# Mutating a minibinder against the mannose-specific EIIAB component

The target came from the PTS system mannose-specific EIIAB component: MNIVLARIDDRLIHGQVVTTWAKETKCERIIVCNDEISRDTIRKTLLTQVAPPGITASVVDIDKTIRVYNNPKYAETRALLLFTNPTDVLRLVEGGVGIKSVNIGGMSFKEGKRQITKVVSVNEQDVKAFQELHNRGVELEIRKVTSDSKVDLMSVLNGGH

The starting minibinder had 83 residues: QVIDVEKLNKEEKIALVREVFFRIIFTAFTFLLDLYEETDDIELVQKGVKGVLEIHKMKNEILEELGASDGEKDKQQKEFQNE

This is the structural model for those sequences.
Amino acid sequence: MNIVLARIDDRLIHGQVVTTWAKETKCERIIVCNDEISRDTIRKTLLTQVAPPGITASVVDIDKTIRVYNNPKYAETRALLLFTNPTDVLRLVEGGVGIKSVNIGGMSFKEGKRQITKVVSVNEQDVKAFQELHNRGVELEIRKVTSDSKVDLMSVLNGGH
Amino acid sequence: QVIDVEKLNKEEKIALVREVFFRIIFTAFTFLLDLYEETDDIELVQKGVKGVLEIHKMKNEILEELGASDGEKDKQQKEFQNE
């Protein structure tokens, strides 16, 4: 599997994904990588139906994502991977998936999280996962849209709790 | 923005059908995703999903009349999900 983008965006498949990121990356498949959503038949059905012409959308759990990554059938598949959190990205990297850079597009504020930018909020588990990804040499960059300048996540993360 | 449908060739008609129905379906499913996350009325969400799937079926019927199909994309998506 050829990963053309790994993006954290807790809104998953929405207008910016289909109009800017999918177009810019020329992906042929959008893969939502999430255990809970992969078991939610209604949400999975809805997410798999919103792909633009020429692109397929899929929802798979983390273990299956690792298997598909290593499957020769999909070796030339240009995939955009979507995550809701950095812990699931780290699980792929620990599983041997070759992710060199992660785009953080959005992580919504929720109770128990602290806001570090207008579009990114984190809890303690998120911070631990980001630190480990960073220690493994993974680039962590914040951009909401393709035309934004990259902001280094670790620089912003260290400026607060 | 004004499109003369009578001047479109077959391939242009197919592309227009795909784009128009994609916009309808995307908007509807995005709304249903938001509704599913905020309501306990799962039956209402399921009725909405059924309605949008009928629109998807209508798109496929129109494409077939034009000599096109999205069936291979749908099959590939299901195969990927089941692997």
């Amino acid at each position: 599997m050829n990963i053309v983008l790994a993006r954290i965006d807790d809104r998953l498949i929405h207008g910016q994904v289909v109009t800017t990121w999918a177009k810019e990356t020329k992906c042929e498949r959008i893969i939502v990588c999430n255990d809970e959503i992969s078991r939610d038949t209604i949400r999975k059905t809805l997410l798999t139906q919103v792909a633009p012409p020429g692109i397929t959308a899929s929802v798979v759990d983390i273990d299956k994502t690792i298997r598909v990554y290593n499957n020769p059938k999909y070796a030339e598949t240009r995939a955009l991977l979507l995550f809701t959190n950095p812990t699931d990205v780290l699980r792929l990297v620990e599983g041997g998936v070759g992710i060199k850079s992660v785009n953080i597009g959005g992580m919504s504020f929720k109770e128990g999280k602290r806001q570090i930018t207008k579009v990114v909020s984190v809890n303690e588990q998120d911070v631990k996962a980001f630190q480990e990804l960073h220690n493994r040499g993974v680039e962590l960059e914040i951009r909401k849209v393709t035309s934004d300048s990259k902001v280094d996540l670790m620089s912003v993360l260290n400026g607060g709790h | 923005q004004v499109i003369d449908v009578e001047k479109l060739n077959k391939e242009e008609k197919i592309a227009l059908v795909r784009e128009v129905f994609f916009r309808i379906i995307f908007t509807a499913f995005t709304f249903l995703l938001d509704l599913y996350e905020e309501t306990d009325d799962i039956e209402l969400v399921q009725k909405g999903v059924k309605g949008v799937l009928e629109i998807h079926k209508m798109k496929n019927e129109i494409l077939e009349e034009l000599g096109a199909s999205d069936g291979e994309k749908d099959k590939q998506q299901k195969e990927f999900q089941n692997e």

The site centred on the target helix spanning I42 to Q49. Binder helix 1 lay along it and the nearby loops, helix 2 touched target I42 and L46, and helix 3 reached the target strand around T56 to V59.

All structures and binding changes here were computed, and none was confirmed by experiment. Each variant was compared with the parent sequence, the best design up to that point.

## V45L

V45L, in binder helix 2, was predicted to be harmful. Valine had only grazed target I42, and with leucine the binder could not be placed reliably, so the contacts offered no explanation.

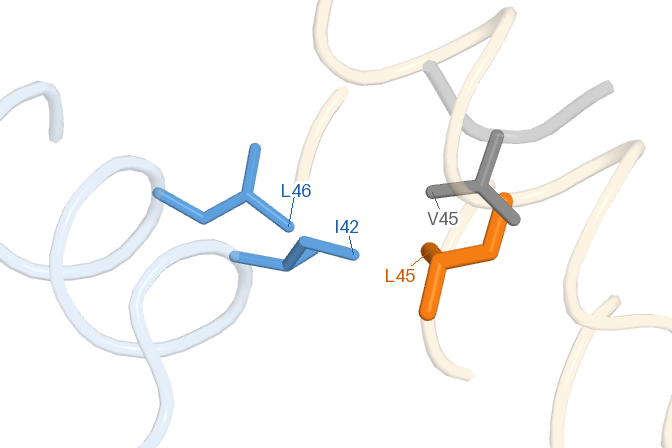
V45L beside target I42 and L46, with the old side chain gray, the new one orange and target residues blue. These views use one predicted model apiece and draw its polar contacts as dashes; a bond that most other predictions lack is treated as absent in the text.

## Y36G

Predicted affinity decreased with Y36G in helix 1. Tyrosine had hydrogen-bonded to target D40 and rested against D40, I42 and R43. The variant gave no trustworthy model, but losing that whole side chain plausibly removed an anchor.

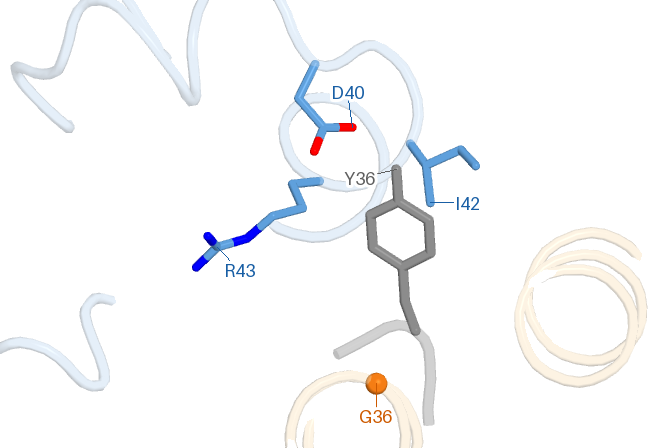
Y36G with target D40, I42 and R43.

## Q81N

Q81N, in helix 3, was predicted to be harmless. The shorter residue kept a backbone hydrogen bond to target K64 but lost contact with S58 and a hydrogen bond to the V59 backbone. With no gain, the parent sequence stayed.

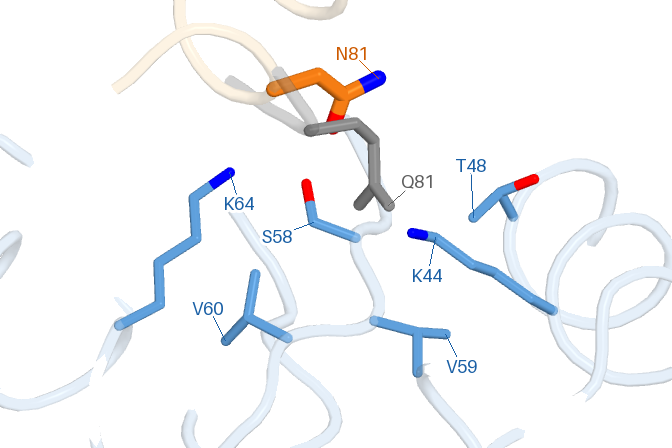
Q81N near target S58, V59 and K64.

## K73L

K73L, in binder helix 3, was expected to enhance affinity and was carried forward. Lysine had hydrogen-bonded to the backbone of target P52 and I55 and touched T56. Leucine instead lay against G54 and T56, while binder V49 gained contact with target T45. Nonpolar packing may have suited this spot better than a charge that is costly to strip of water.

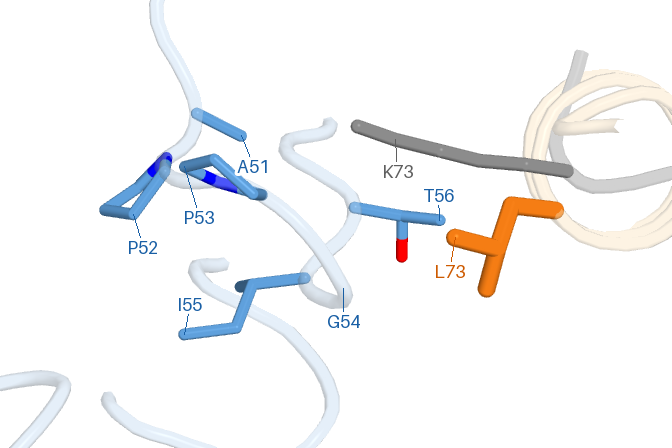
K73L among target P52, G54, I55 and T56.

## L73F

The L73F variant was predicted to bind more weakly. Phenylalanine still met target G54 and T56, but binder F22, F26 and V49 lost contact with target V50, I13 and T45, respectively. The larger ring may have shifted the binder.

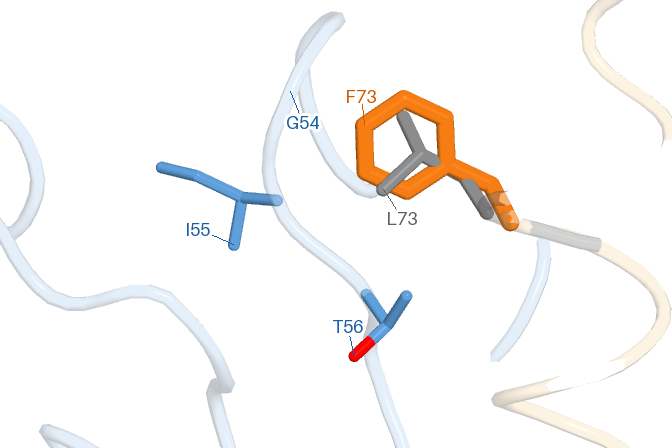
L73F beside target G54, I55 and T56.

## I42W

I42W, in binder helix 2, made a poorer predicted binder. Tryptophan pressed against the target's own I42, which isoleucine had only brushed. However, binder Y36 lost its hydrogen bond and packing with target D40, and binder L32 left target L46, suggesting that the bulk displaced more useful contacts.

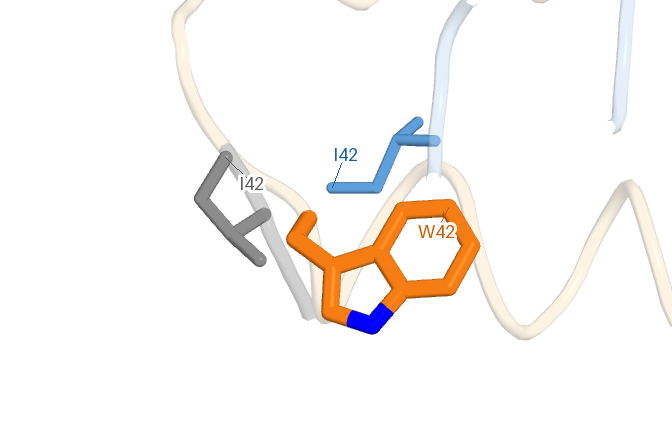
Binder I42W with target I42.

## Q81N

Tried again with L73 in place, Q81N was expected to reduce affinity. Asparagine traded the hydrogen bond to the target V59 backbone for one to S58, keeping the link to K64. The V59 bond had also vanished in the earlier, neutral variant, so its loss alone did not explain the difference.

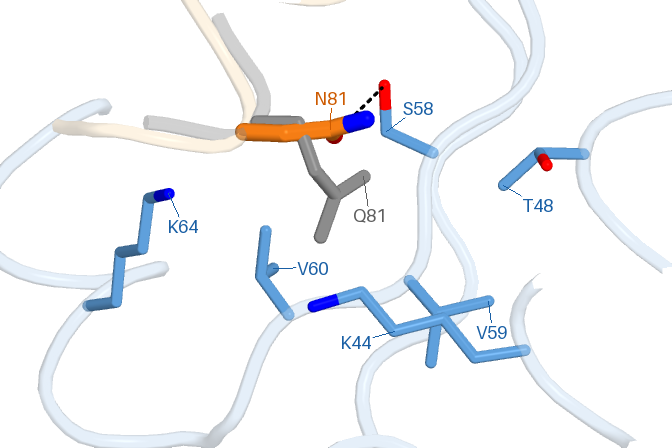
Q81N alongside target S58, V59 and K64.

## Q46Y

With Q46Y in helix 2, predicted affinity fell. Glutamine had leaned on target I42, whereas tyrosine found no lasting partner, and binder V49 lost target T45. The rigid ring probably could not settle where the flexible side chain had.

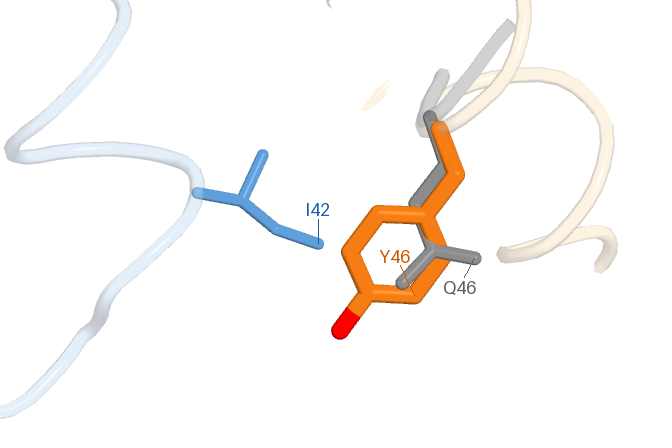
Q46Y near target I42.

## I42N

The binder mutation I42N left predicted affinity about unchanged and was not kept. Asparagine made fuller contact with target I42 than isoleucine had, without the losses seen with tryptophan. This position seemed to tolerate polarity better than bulk.

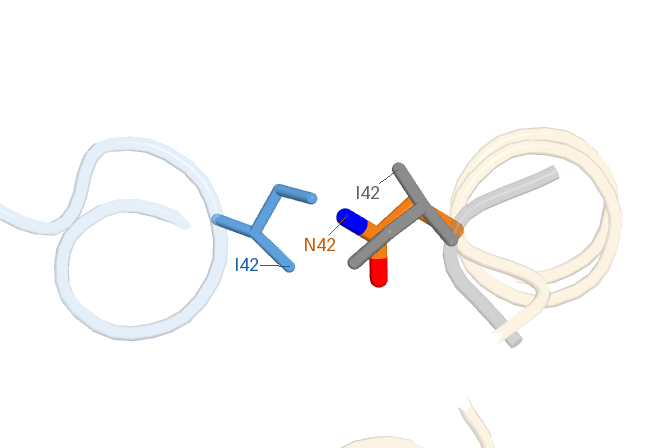
Binder I42N beside target I42.

## T30E

T30E, in helix 1, was predicted to be helpful and joined the parent sequence. Threonine had made no persistent contact, and glutamate only skimmed target H14 and G15. Elsewhere, binder V45, V52 and L53 gained packing against target I42, Q49 and T45, respectively, although binder Q77 lost a hydrogen bond to the target T48 backbone. The benefit may have come indirectly, from better seating of helix 2.

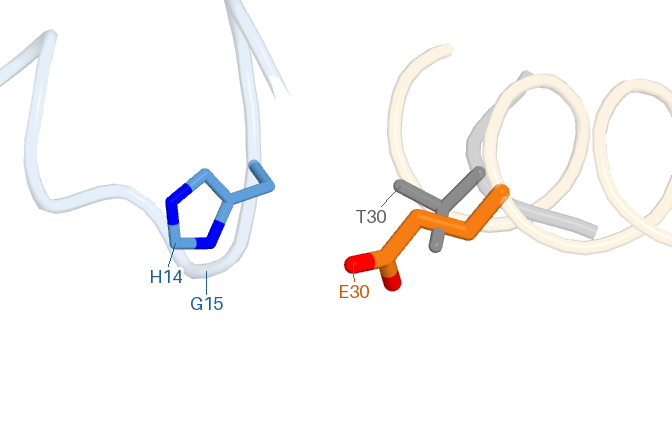
T30E with target H14 and G15.

## Q77N

Q77N, in helix 3, was predicted to weaken binding. Asparagine preserved glutamine's contact with target T56 and its hydrogen bond to the A57 backbone, and even added bonds to R29 and S58. The contacts did not account for the result: extra hydrogen bonds were no guarantee of improvement.

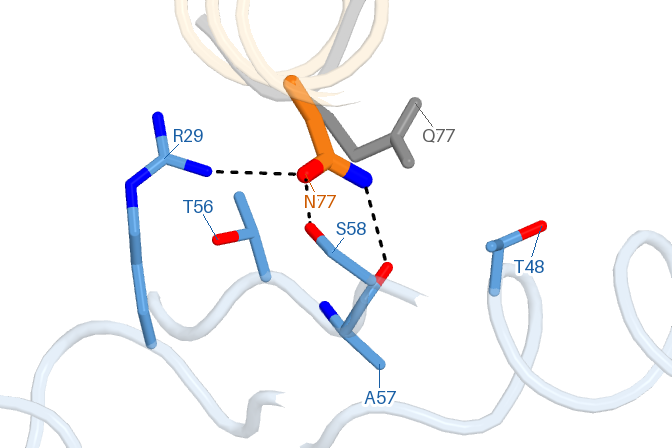
Q77N among target R29, T56, A57 and S58.

## Y36F

Predicted affinity decreased sharply with Y36F. Without its hydroxyl, the ring lost the hydrogen bond to target D40 and its packing with D40 and R43, retaining only I42. Target R43 also lost its contact with binder L33 and its salt bridge with binder E37. The hydroxyl apparently held this whole corner together.

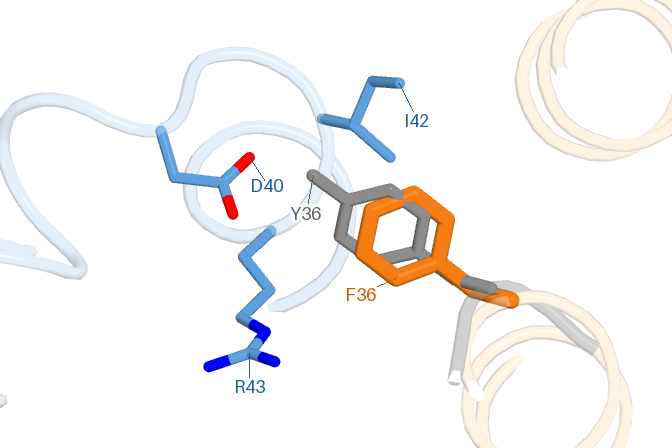
Y36F beside target D40, I42 and R43.

## L73K

The reversion L73K was predicted to be very harmful. Lysine recovered its hydrogen bonds to the target P52 and I55 backbone, as did binder Q77 with target T48. But the contact with target G54 disappeared, along with packing by binder F22, V45 and V49 against target V50, I42 and T45. Packing again seemed to outweigh these polar bonds.

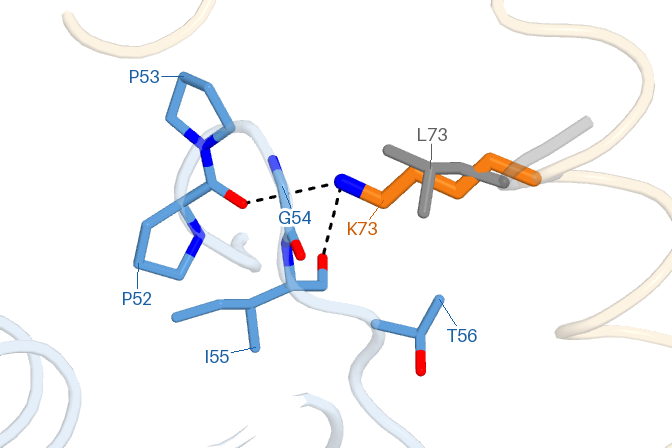
L73K with target P52, G54, I55 and T56.

## L73I

L73I produced a poorer predicted binder. Isoleucine kept target G54 but lost T56, and binder E83 lost its backbone hydrogen bond to target K64. Since both isomers are hydrophobic, leucine's shape probably mattered too.

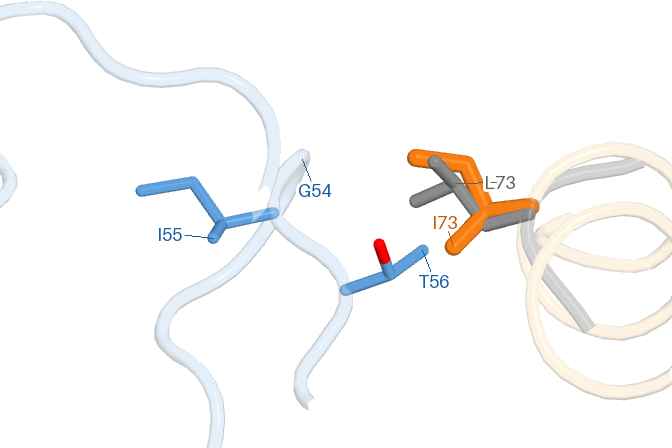
L73I near target G54, I55 and T56.

## Y36E

Y36E was expected to reduce affinity greatly. Tyrosine's hydrogen bond and packing gave way to a negative charge close to the negative target D40. Repulsion likely compounded the loss of the ring and its hydroxyl.

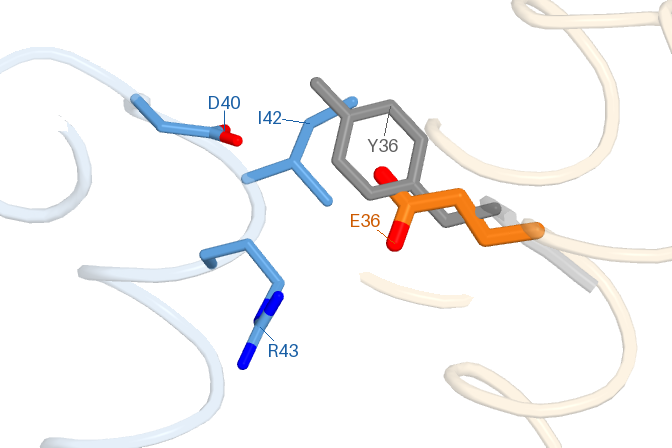
Y36E alongside target D40, I42 and R43.

## E79P

With E79P in helix 3, the binder was predicted to bind far more weakly. Glutamate had scarcely reached target K73 and Y74, and the variant had no dependable bound model. Proline, which lacks a backbone amide hydrogen, may have disrupted the helix carrying binder Q77, F80 and Q81.

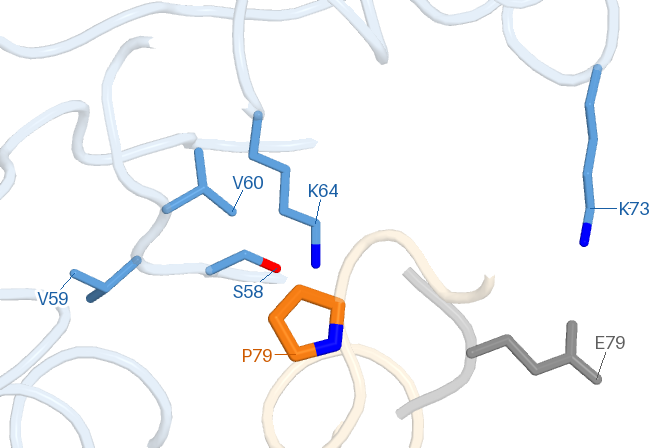
E79P laid onto the parent sequence's pose, near target S58, K64 and K73.

## F29V

F29V, in helix 1, made a far better predicted binder and was carried forward. Phenylalanine had contacted target L46, L47 and V50. Valine retained only L46 and V50, and the salt bridge from binder E37 to target R43 disappeared. A smaller side chain may have relieved crowding, though the contacts alone did not explain so large a gain.

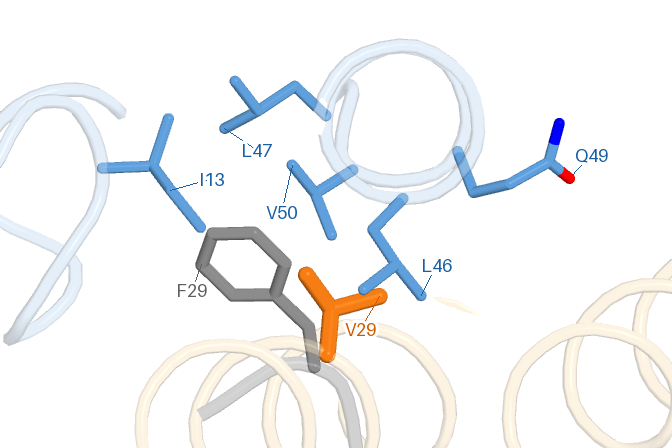
F29V among target L46, L47 and V50.

## V49F

V49F, in helix 2, lowered predicted affinity. Phenylalanine added target Q49 to valine's contacts with T45 and L46, and binder E37 regained its salt bridge. However, binder V45 lost target I42, and binder L53 lost target T45 and Q49. The ring may have propped its neighbours away from the surface.

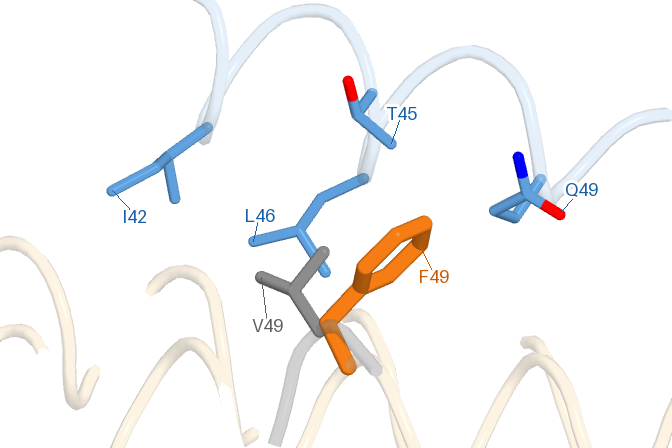
V49F with target I42, T45, L46 and Q49.

## The design with T30E+K73L+F29V

The best design combined these mutations and was predicted to bind far more tightly than the start, with a confidently modelled interface: QVIDVEKLNKEEKIALVREVFFRIIFTAVEFLLDLYEETDDIELVQKGVKGVLEIHKMKNEILEELGASDGELDKQQKEFQNE

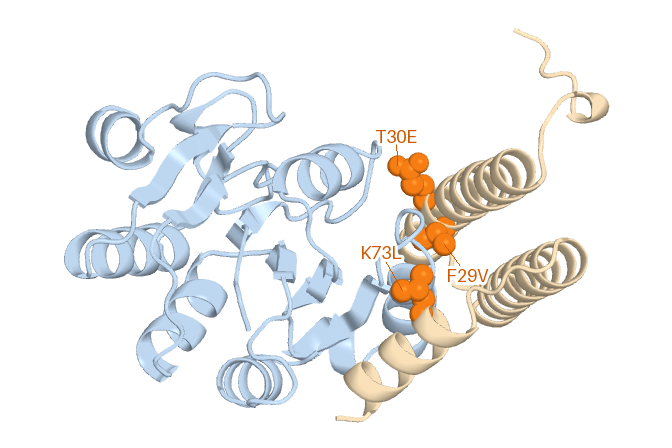
The final complex, with the target pale blue, the binder pale orange and the side chains of T30E+K73L+F29V as orange spheres.

## What the predictions favored

The predictions favored a close-fitting hydrophobic face against the target helix, formed by binder V29, L32, L33, V45, V49, V52 and L53, with F22 and F26 covering nearby target loops. Valine was preferred to phenylalanine at both 29 and 49. Position 36 called for tyrosine, offering a ring for packing and a hydroxyl for target D40. Glutamate was favored at 30, where in the final model it touched target H14 and hydrogen-bonded to the G15 backbone.

Along the target strand, the preferred binder residues were leucine at 73 and glutamine rather than asparagine at 77 and, once L73 was present, at 81. Binder F80 made broad contacts there, although it was never varied.

The changes to avoid were added bulk at binder positions 42, 45, 46 and 49, glycine, phenylalanine or glutamate at 36, lysine, phenylalanine or isoleucine at 73, and proline at 79. A new contact at the mutated residue generally seemed to matter less than preserving the packing around it.